Target, the calcium-binding protein CcbP from Anabaena: MSDMELDEVRENRIKNEIIVDAMDKEDRAMGWYYYLDECLNFPFNAKWTKKGRKGTTPKEKVVEVLGMATEEECLRDMVVEVVEVDGSDEDVFTAKLSELQVLETDEETMEALADWYYWLGRGYKF

Starting antibody Fv (each chain numbered sequentially, with H: for heavy, L: for light and no prefix for target residues): VH: QVQLQQPGTELVNPGASLKMSCKTSGYTFTLYKMHWVKQTPGQGLEWIGAIRGGSGQTSYSQKFKGKATLTTDTSSSTAYMQLSSLTSEDSAVYYCARLYGYAFAYWGQGTSVTVSS VL: QIVLTQSPSSLAVSVGEKVTLSCKSSQSLFDRNHKGNALAWYQQKSGRSPKLLLHWASTRYSGVPDRFTGSGSGTDFTLTISSVKAEDLAVYYCQQSLEEPWTFGGGTKLEIK

All structures here are computed, so every effect on binding is a prediction, not a measurement.

## Candidate 1

What happens with H:Arg52→Ile, in CDR-H2?

Prediction: The candidate ranks far lower than the starting design, which remains the working design. The arginine forms a salt bridge with target Asp27 and lies against Met30 and Tyr34. With isoleucine, the complex cannot be modeled reliably, so losing charge and reach is only a likely explanation.

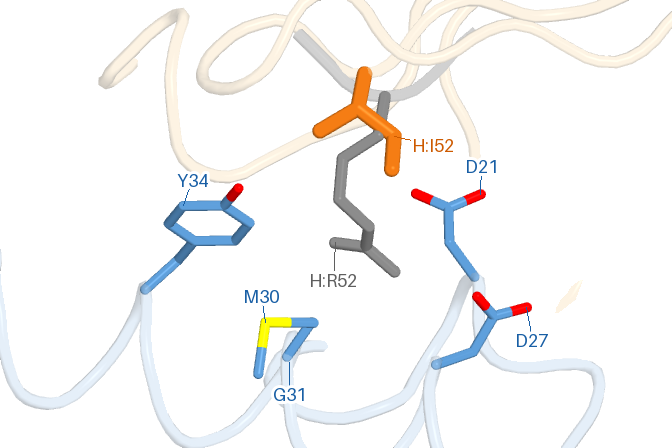
H:Arg52→Ile near target Asp27, Met30 and Tyr34, with the old side chain gray, the new one orange and target residues blue. These views use one predicted model apiece and draw its polar contacts as dashes; a bond that most other predictions lack is treated as absent in the text.

## Candidate 2

How does H:Arg52→Lys fare?

Prediction: It also scores far below the working design and is dropped. Lysine keeps the positive charge, yet no trustworthy binding arrangement emerges. This suggests that the site around Asp27 needs arginine's longer reach or its flat guanidinium group, which can donate hydrogen bonds in several directions.

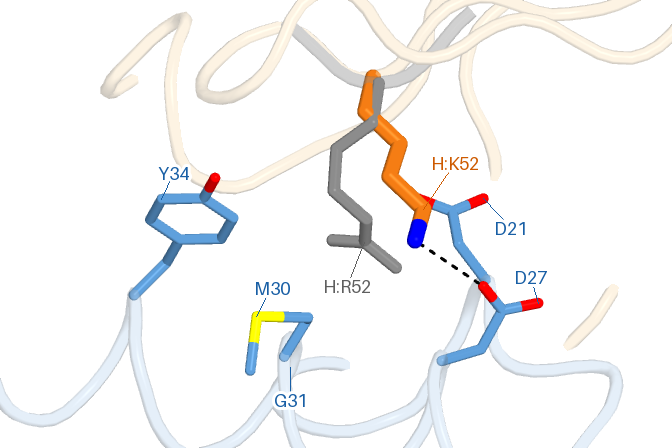
H:Arg52→Lys beside target Asp27, Met30 and Tyr34.

## Candidate 3

In CDR-H1, what does H:Thr28→Ile do?

Prediction: The edit is predicted to be neutral and is not kept. Isoleucine rests against target Glu38 as threonine does, so the hydroxyl seems dispensable in this design. Elsewhere, H:Tyr102 loses its contact with Asp21 at no evident net cost.

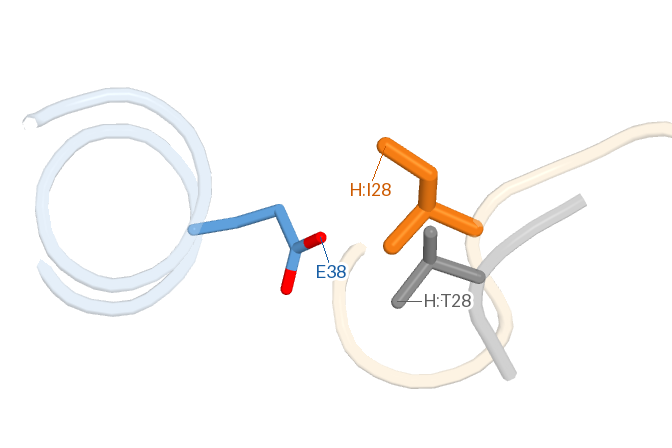
H:Thr28→Ile next to target Glu38.

## Candidate 4

What about H:Thr30→Phe, in the same loop?

Prediction: This is predicted to be strongly deleterious, and threonine stays. The original side chain only grazes target Tyr34, and the edited antibody has no dependable placement. A bulky ring might crowd the interface or distort the loop, but the contacts do not reveal the cause.

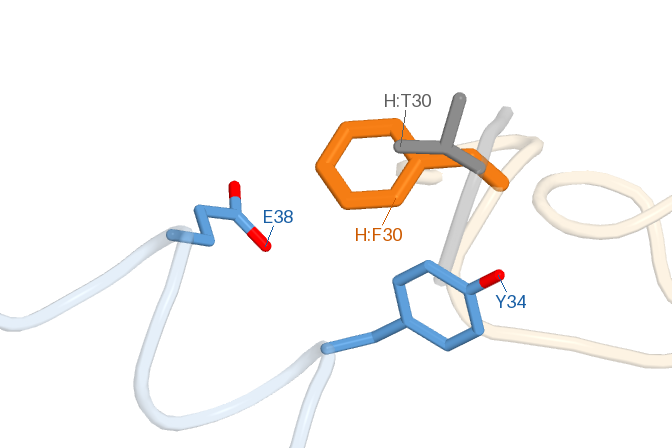
H:Thr30→Phe with target Tyr34 and Glu38.

## Candidate 5

Back in CDR-H2, what follows from H:Arg52→Ala?

Prediction: Binding is predicted to diminish sharply, so the edit is discarded. The modeled complex is too uncertain to read, but a methyl group can hardly replace the salt bridge to Asp27 or the contacts with Met30 and Tyr34. Small, branched and positively charged replacements all fall short, which points to arginine's combination of shape and charge.

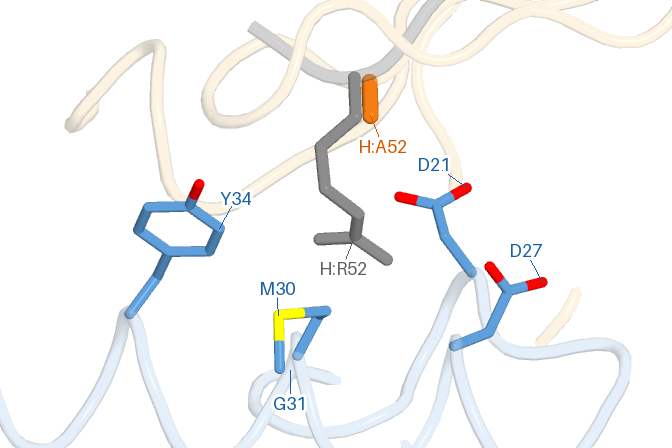
H:Arg52→Ala near target Asp27, Met30 and Tyr34.

## Candidate 6

Where does H:Thr28→Val rank?

Prediction: It is about level with the working design, which stays unchanged. Valine resembles threonine with a methyl in place of the hydroxyl, and it keeps the contact with Glu38. As with isoleucine, extra nonpolar surface seems to add little beside this acidic residue.

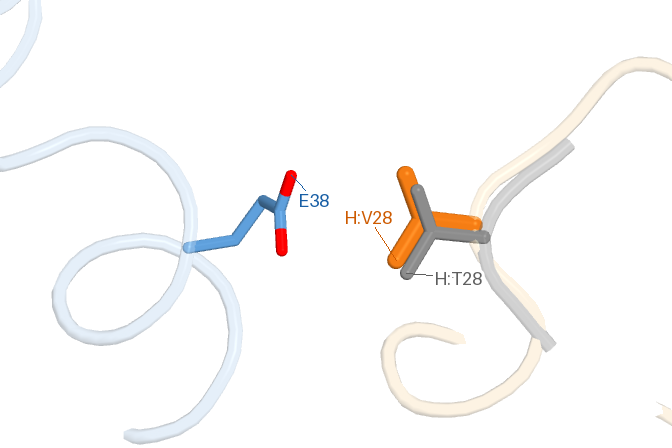
H:Thr28→Val beside target Glu38.

## Candidate 7

What is the effect of H:Tyr32→Leu, in CDR-H1?

Prediction: The candidate scores far below the working design and is set aside. Tyrosine sits against Val20 in a target loop, while the leucine version yields no reliable complex. Leucine is hydrophobic too, so the breadth and shape of the aromatic side chain may be what matters.

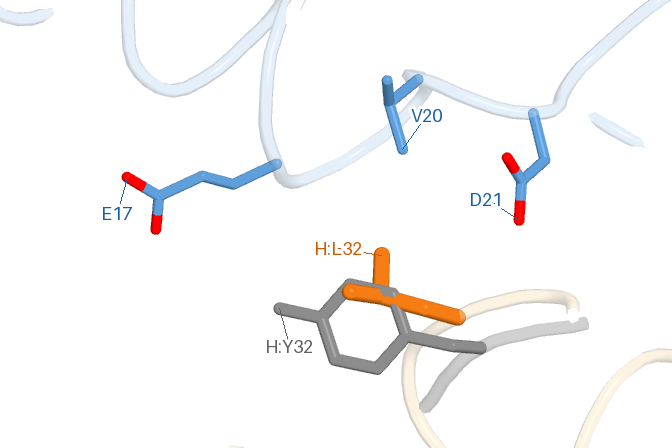
H:Tyr32→Leu with target Glu17, Val20 and Asp21.

## Candidate 8

On the light chain, how does L:Asn33→Tyr in CDR-L1 compare?

Prediction: It is predicted to boost binding and joins the working design. Asparagine only brushes target Arg28. Tyrosine lies against both Arg28 and Phe126 and hydrogen-bonds to the backbone of Lys125.

An aromatic ring suits arginine and phenylalanine neighbors, and tyrosine probably spans a gap that asparagine leaves open. The gain appears to outweigh two losses at Asp21: its hydrogen bond with H:His35 and its contact with H:Tyr102.

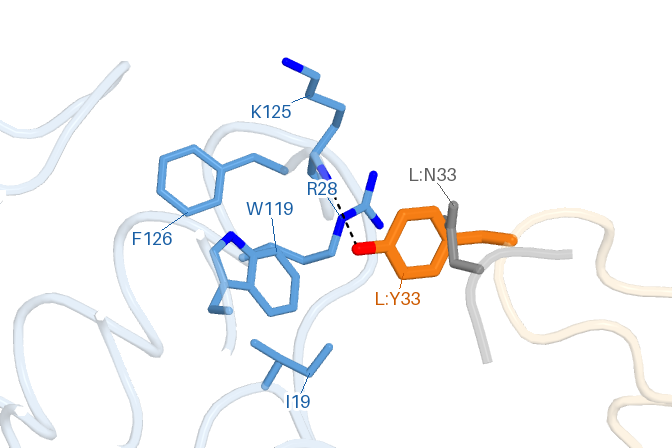
L:Asn33→Tyr among target Arg28, Lys125 and Phe126.

## Candidate 9

What comes of H:Ser55→Ile, in CDR-H2?

Prediction: The effect is neutral, and serine is retained. The serine touches target Tyr34 and hydrogen-bonds to it through its own backbone, whereas isoleucine meets Glu71 instead. Meanwhile, L:Trp56 gains a hydrogen bond to Asn16, and H:Arg52 loses contact with Met30. These changes may roughly cancel.

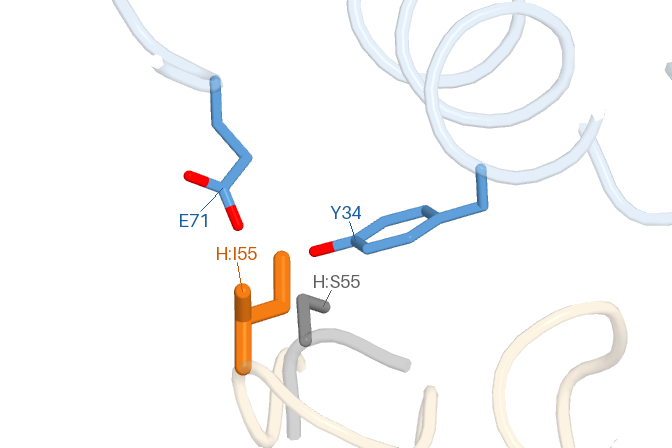
H:Ser55→Ile with target Tyr34 and Glu71.

## Candidate 10

With L:Tyr33 in place, how does H:Thr28→Val fare?

Prediction: Again it is predicted to be neutral and is not carried forward. Either residue touches Glu38, and the light-chain edit does not appear to create a preference between them.

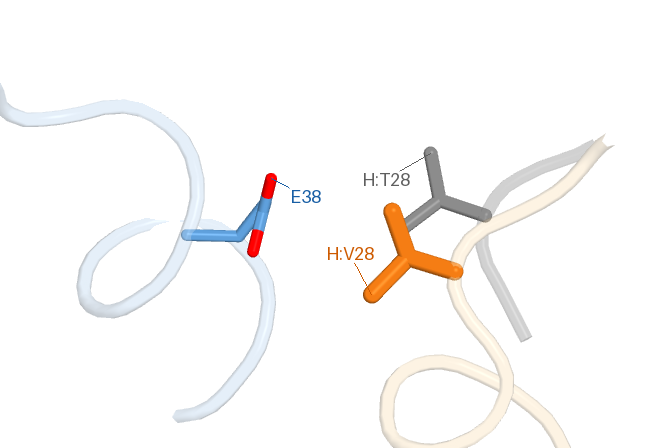
H:Thr28→Val alongside target Glu38.

## Candidate 11

What does L:Asp31→Ser do in CDR-L1?

Prediction: The candidate ranks higher and becomes the working design. Neither residue makes a persistent contact with the target, so the effect seems indirect. H:His35 regains its hydrogen bond to Asp21, H:Arg52 adds one to the Asp27 backbone, and H:Tyr102 gains a backbone-to-backbone bond with Val20. Hydrogen bonds involving backbone atoms are lost between H:Lys33 and Asp21 and between H:Tyr102 and Ile19.

Removing a negative charge may ease repulsion from this acidic target, or the loop may settle differently. The contacts alone do not establish why.

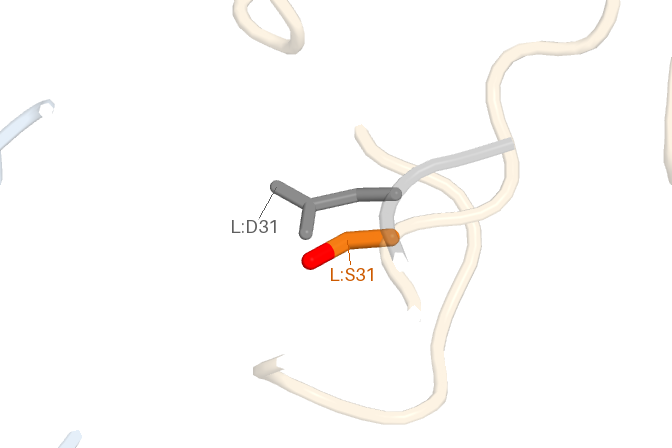
L:Asp31→Ser, with no target residue near enough to be drawn.

## Candidate 12

And L:Glu99→Gln, in CDR-L3?

Prediction: It scores about the same as the working design and is left out. Both residues only skim target Met23, although L:His34 picks up a contact with Ile19. Removing a negative charge is therefore not predicted to help at every position.

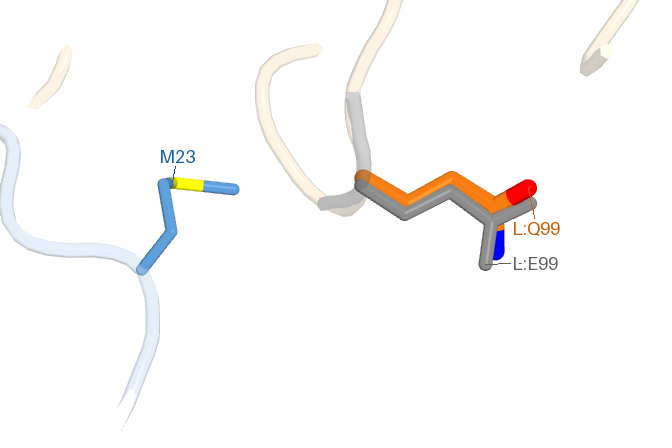
L:Glu99→Gln near target Met23.

## Candidate 13

How does H:Leu31→Arg, in CDR-H1, affect the design?

Prediction: The edit is predicted to be beneficial and is carried forward. Leucine rests against target Tyr34 and Glu38 but cannot pair with the glutamate's charge. Arginine forms a salt bridge with Glu38, lies along Tyr34 and Tyr35, and hydrogen-bonds to the Glu17 backbone.

Its long carbon chain and charged tip plausibly suit a patch that is both aromatic and acidic. In addition, H:Thr28 now hydrogen-bonds to Glu38, and L:His34 contacts Ile19.

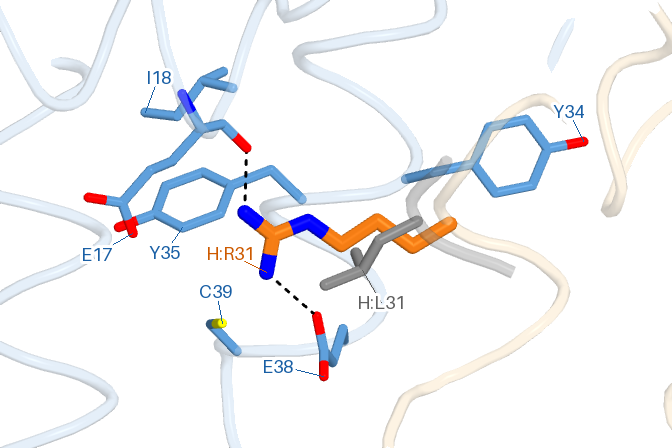
H:Leu31→Arg among target Glu17, Tyr34, Tyr35 and Glu38.

## Candidate 14

At that same position, what happens with H:Arg31→Asn?

Prediction: The candidate ranks lower, so arginine stays. Asparagine touches Tyr34 and Glu38 and hydrogen-bonds to the latter, but it gives up the salt bridge and the links to Tyr35 and Glu17. L:His34 also loses Ile19. With both leucine and asparagine trailing arginine, length and positive charge together seem to matter.

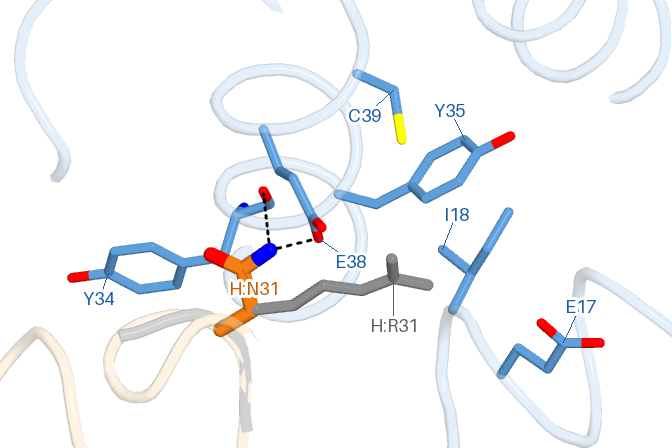
H:Arg31→Asn with target Glu17, Tyr34, Tyr35 and Glu38.

## Candidate 15

One residue along, how does H:Tyr32→Ile compare?

Prediction: It is predicted to diminish binding and is rejected. Tyrosine sits firmly against Val20, while isoleucine makes only glancing contact with Val20 and Asp21. Together with the earlier leucine result, this suggests that a branched aliphatic side chain cannot fill the ring's place.

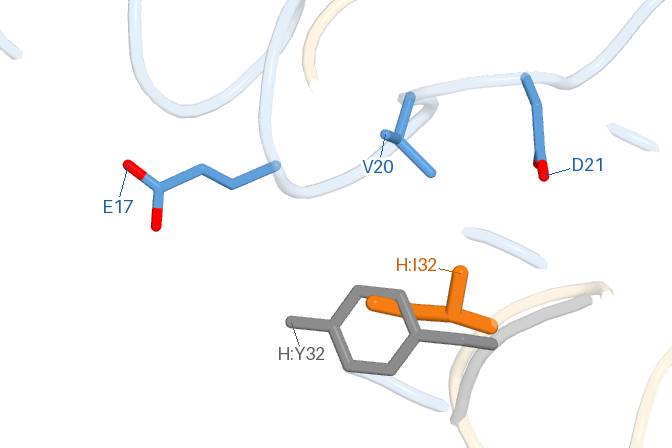
H:Tyr32→Ile near target Glu17, Val20 and Asp21.

## Candidate 16

What results from L:Ser97→Trp, in CDR-L3?

Prediction: The ranking is essentially unchanged, and the working design keeps serine. Despite its size, tryptophan has the same marginal contact with Met23, so its bulk seems to add no useful interface. L:His34 loses contact with Ile19, and L:Trp102 with Asp21, without a clear penalty.

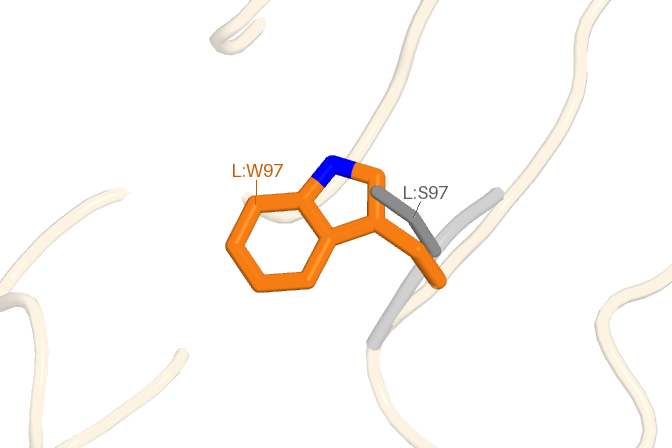
L:Ser97→Trp, with no target residue close enough to be shown.

## Candidate 17

In CDR-H3, what is the effect of H:Tyr102→Glu?

Prediction: The edit is predicted to be deleterious and is not adopted. Tyrosine contacts the whole target stretch from Ile19 to Met23, with hydrogen bonds to the backbones of Val20 and Ala22. Glutamate only touches Val20 and hydrogen-bonds to the Asp21 backbone. Elsewhere, L:Tyr33 gains contact with Ile19, while H:Arg52 loses its bond to the Asp27 backbone.

The lost ring surface probably explains the decline, and a negative charge near Asp21 may add to it.

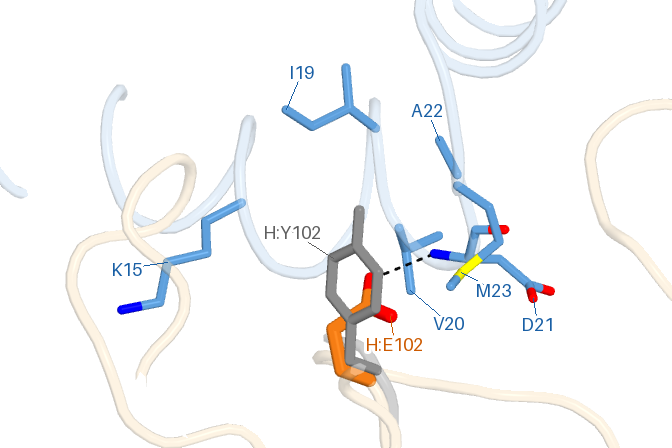
H:Tyr102→Glu beside target Ile19, Val20, Asp21, Ala22 and Met23.

## What the predictions favor

The best design carries L:Asn33→Tyr + L:Asp31→Ser + H:Leu31→Arg. It ranks far higher than the starting design, and its interface is modeled with confidence.

Final sequence: VH: QVQLQQPGTELVNPGASLKMSCKTSGYTFTRYKMHWVKQTPGQGLEWIGAIRGGSGQTSYSQKFKGKATLTTDTSSSTAYMQLSSLTSEDSAVYYCARLYGYAFAYWGQGTSVTVSS VL: QIVLTQSPSSLAVSVGEKVTLSCKSSQSLFSRYHKGNALAWYQQKSGRSPKLLLHWASTRYSGVPDRFTGSGSGTDFTLTISSVKAEDLAVYYCQQSLEEPWTFGGGTKLEIK

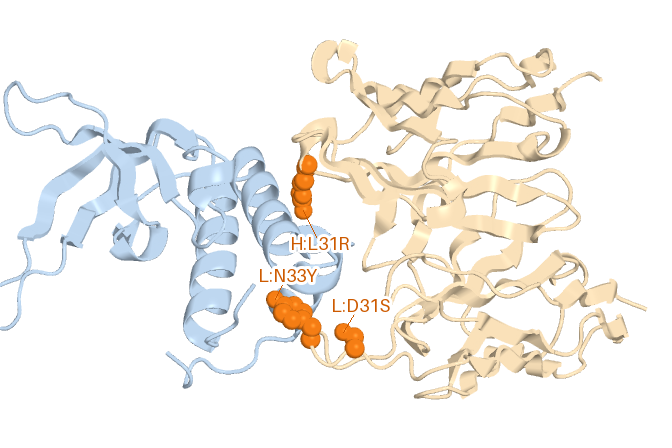
The whole final complex, with the target pale blue, the binder pale orange and the side chains of H:Arg31, L:Ser31 and L:Tyr33 as orange spheres.

The predictions favor arginine where the target's helices place acidic residues beside aromatic ones. H:Arg31 pairs with Glu38 and H:Arg52 with Asp27, and both lie against Tyr34. They also favor tyrosine at three sites: H:Tyr32 against Val20, H:Tyr102 along Ile19 to Met23, and L:Tyr33 against Arg28 and Phe126. L:Ser31 is preferred to aspartate, apparently for indirect reasons.

Other modeled contacts are untested by edits. H:Lys33 pairs with Asp27 and joins H:His35 and H:Leu99 around Asp21. H:Tyr100, H:Gly101, L:His34 and L:Trp56 meet the helix bearing Lys15 and Asn16, while L:Glu100 and L:Trp102 cover Met23.

The edits tried at H:Thr28, H:Ser55, L:Ser97 and L:Glu99 bring no predicted gain, though those at H:Thr28 precede its hydrogen bond to Glu38. The predictions argue against phenylalanine in place of H:Thr30, branched aliphatic replacements for H:Tyr32, an acid in place of H:Tyr102, and shorter side chains at either key arginine, including lysine in place of H:Arg52.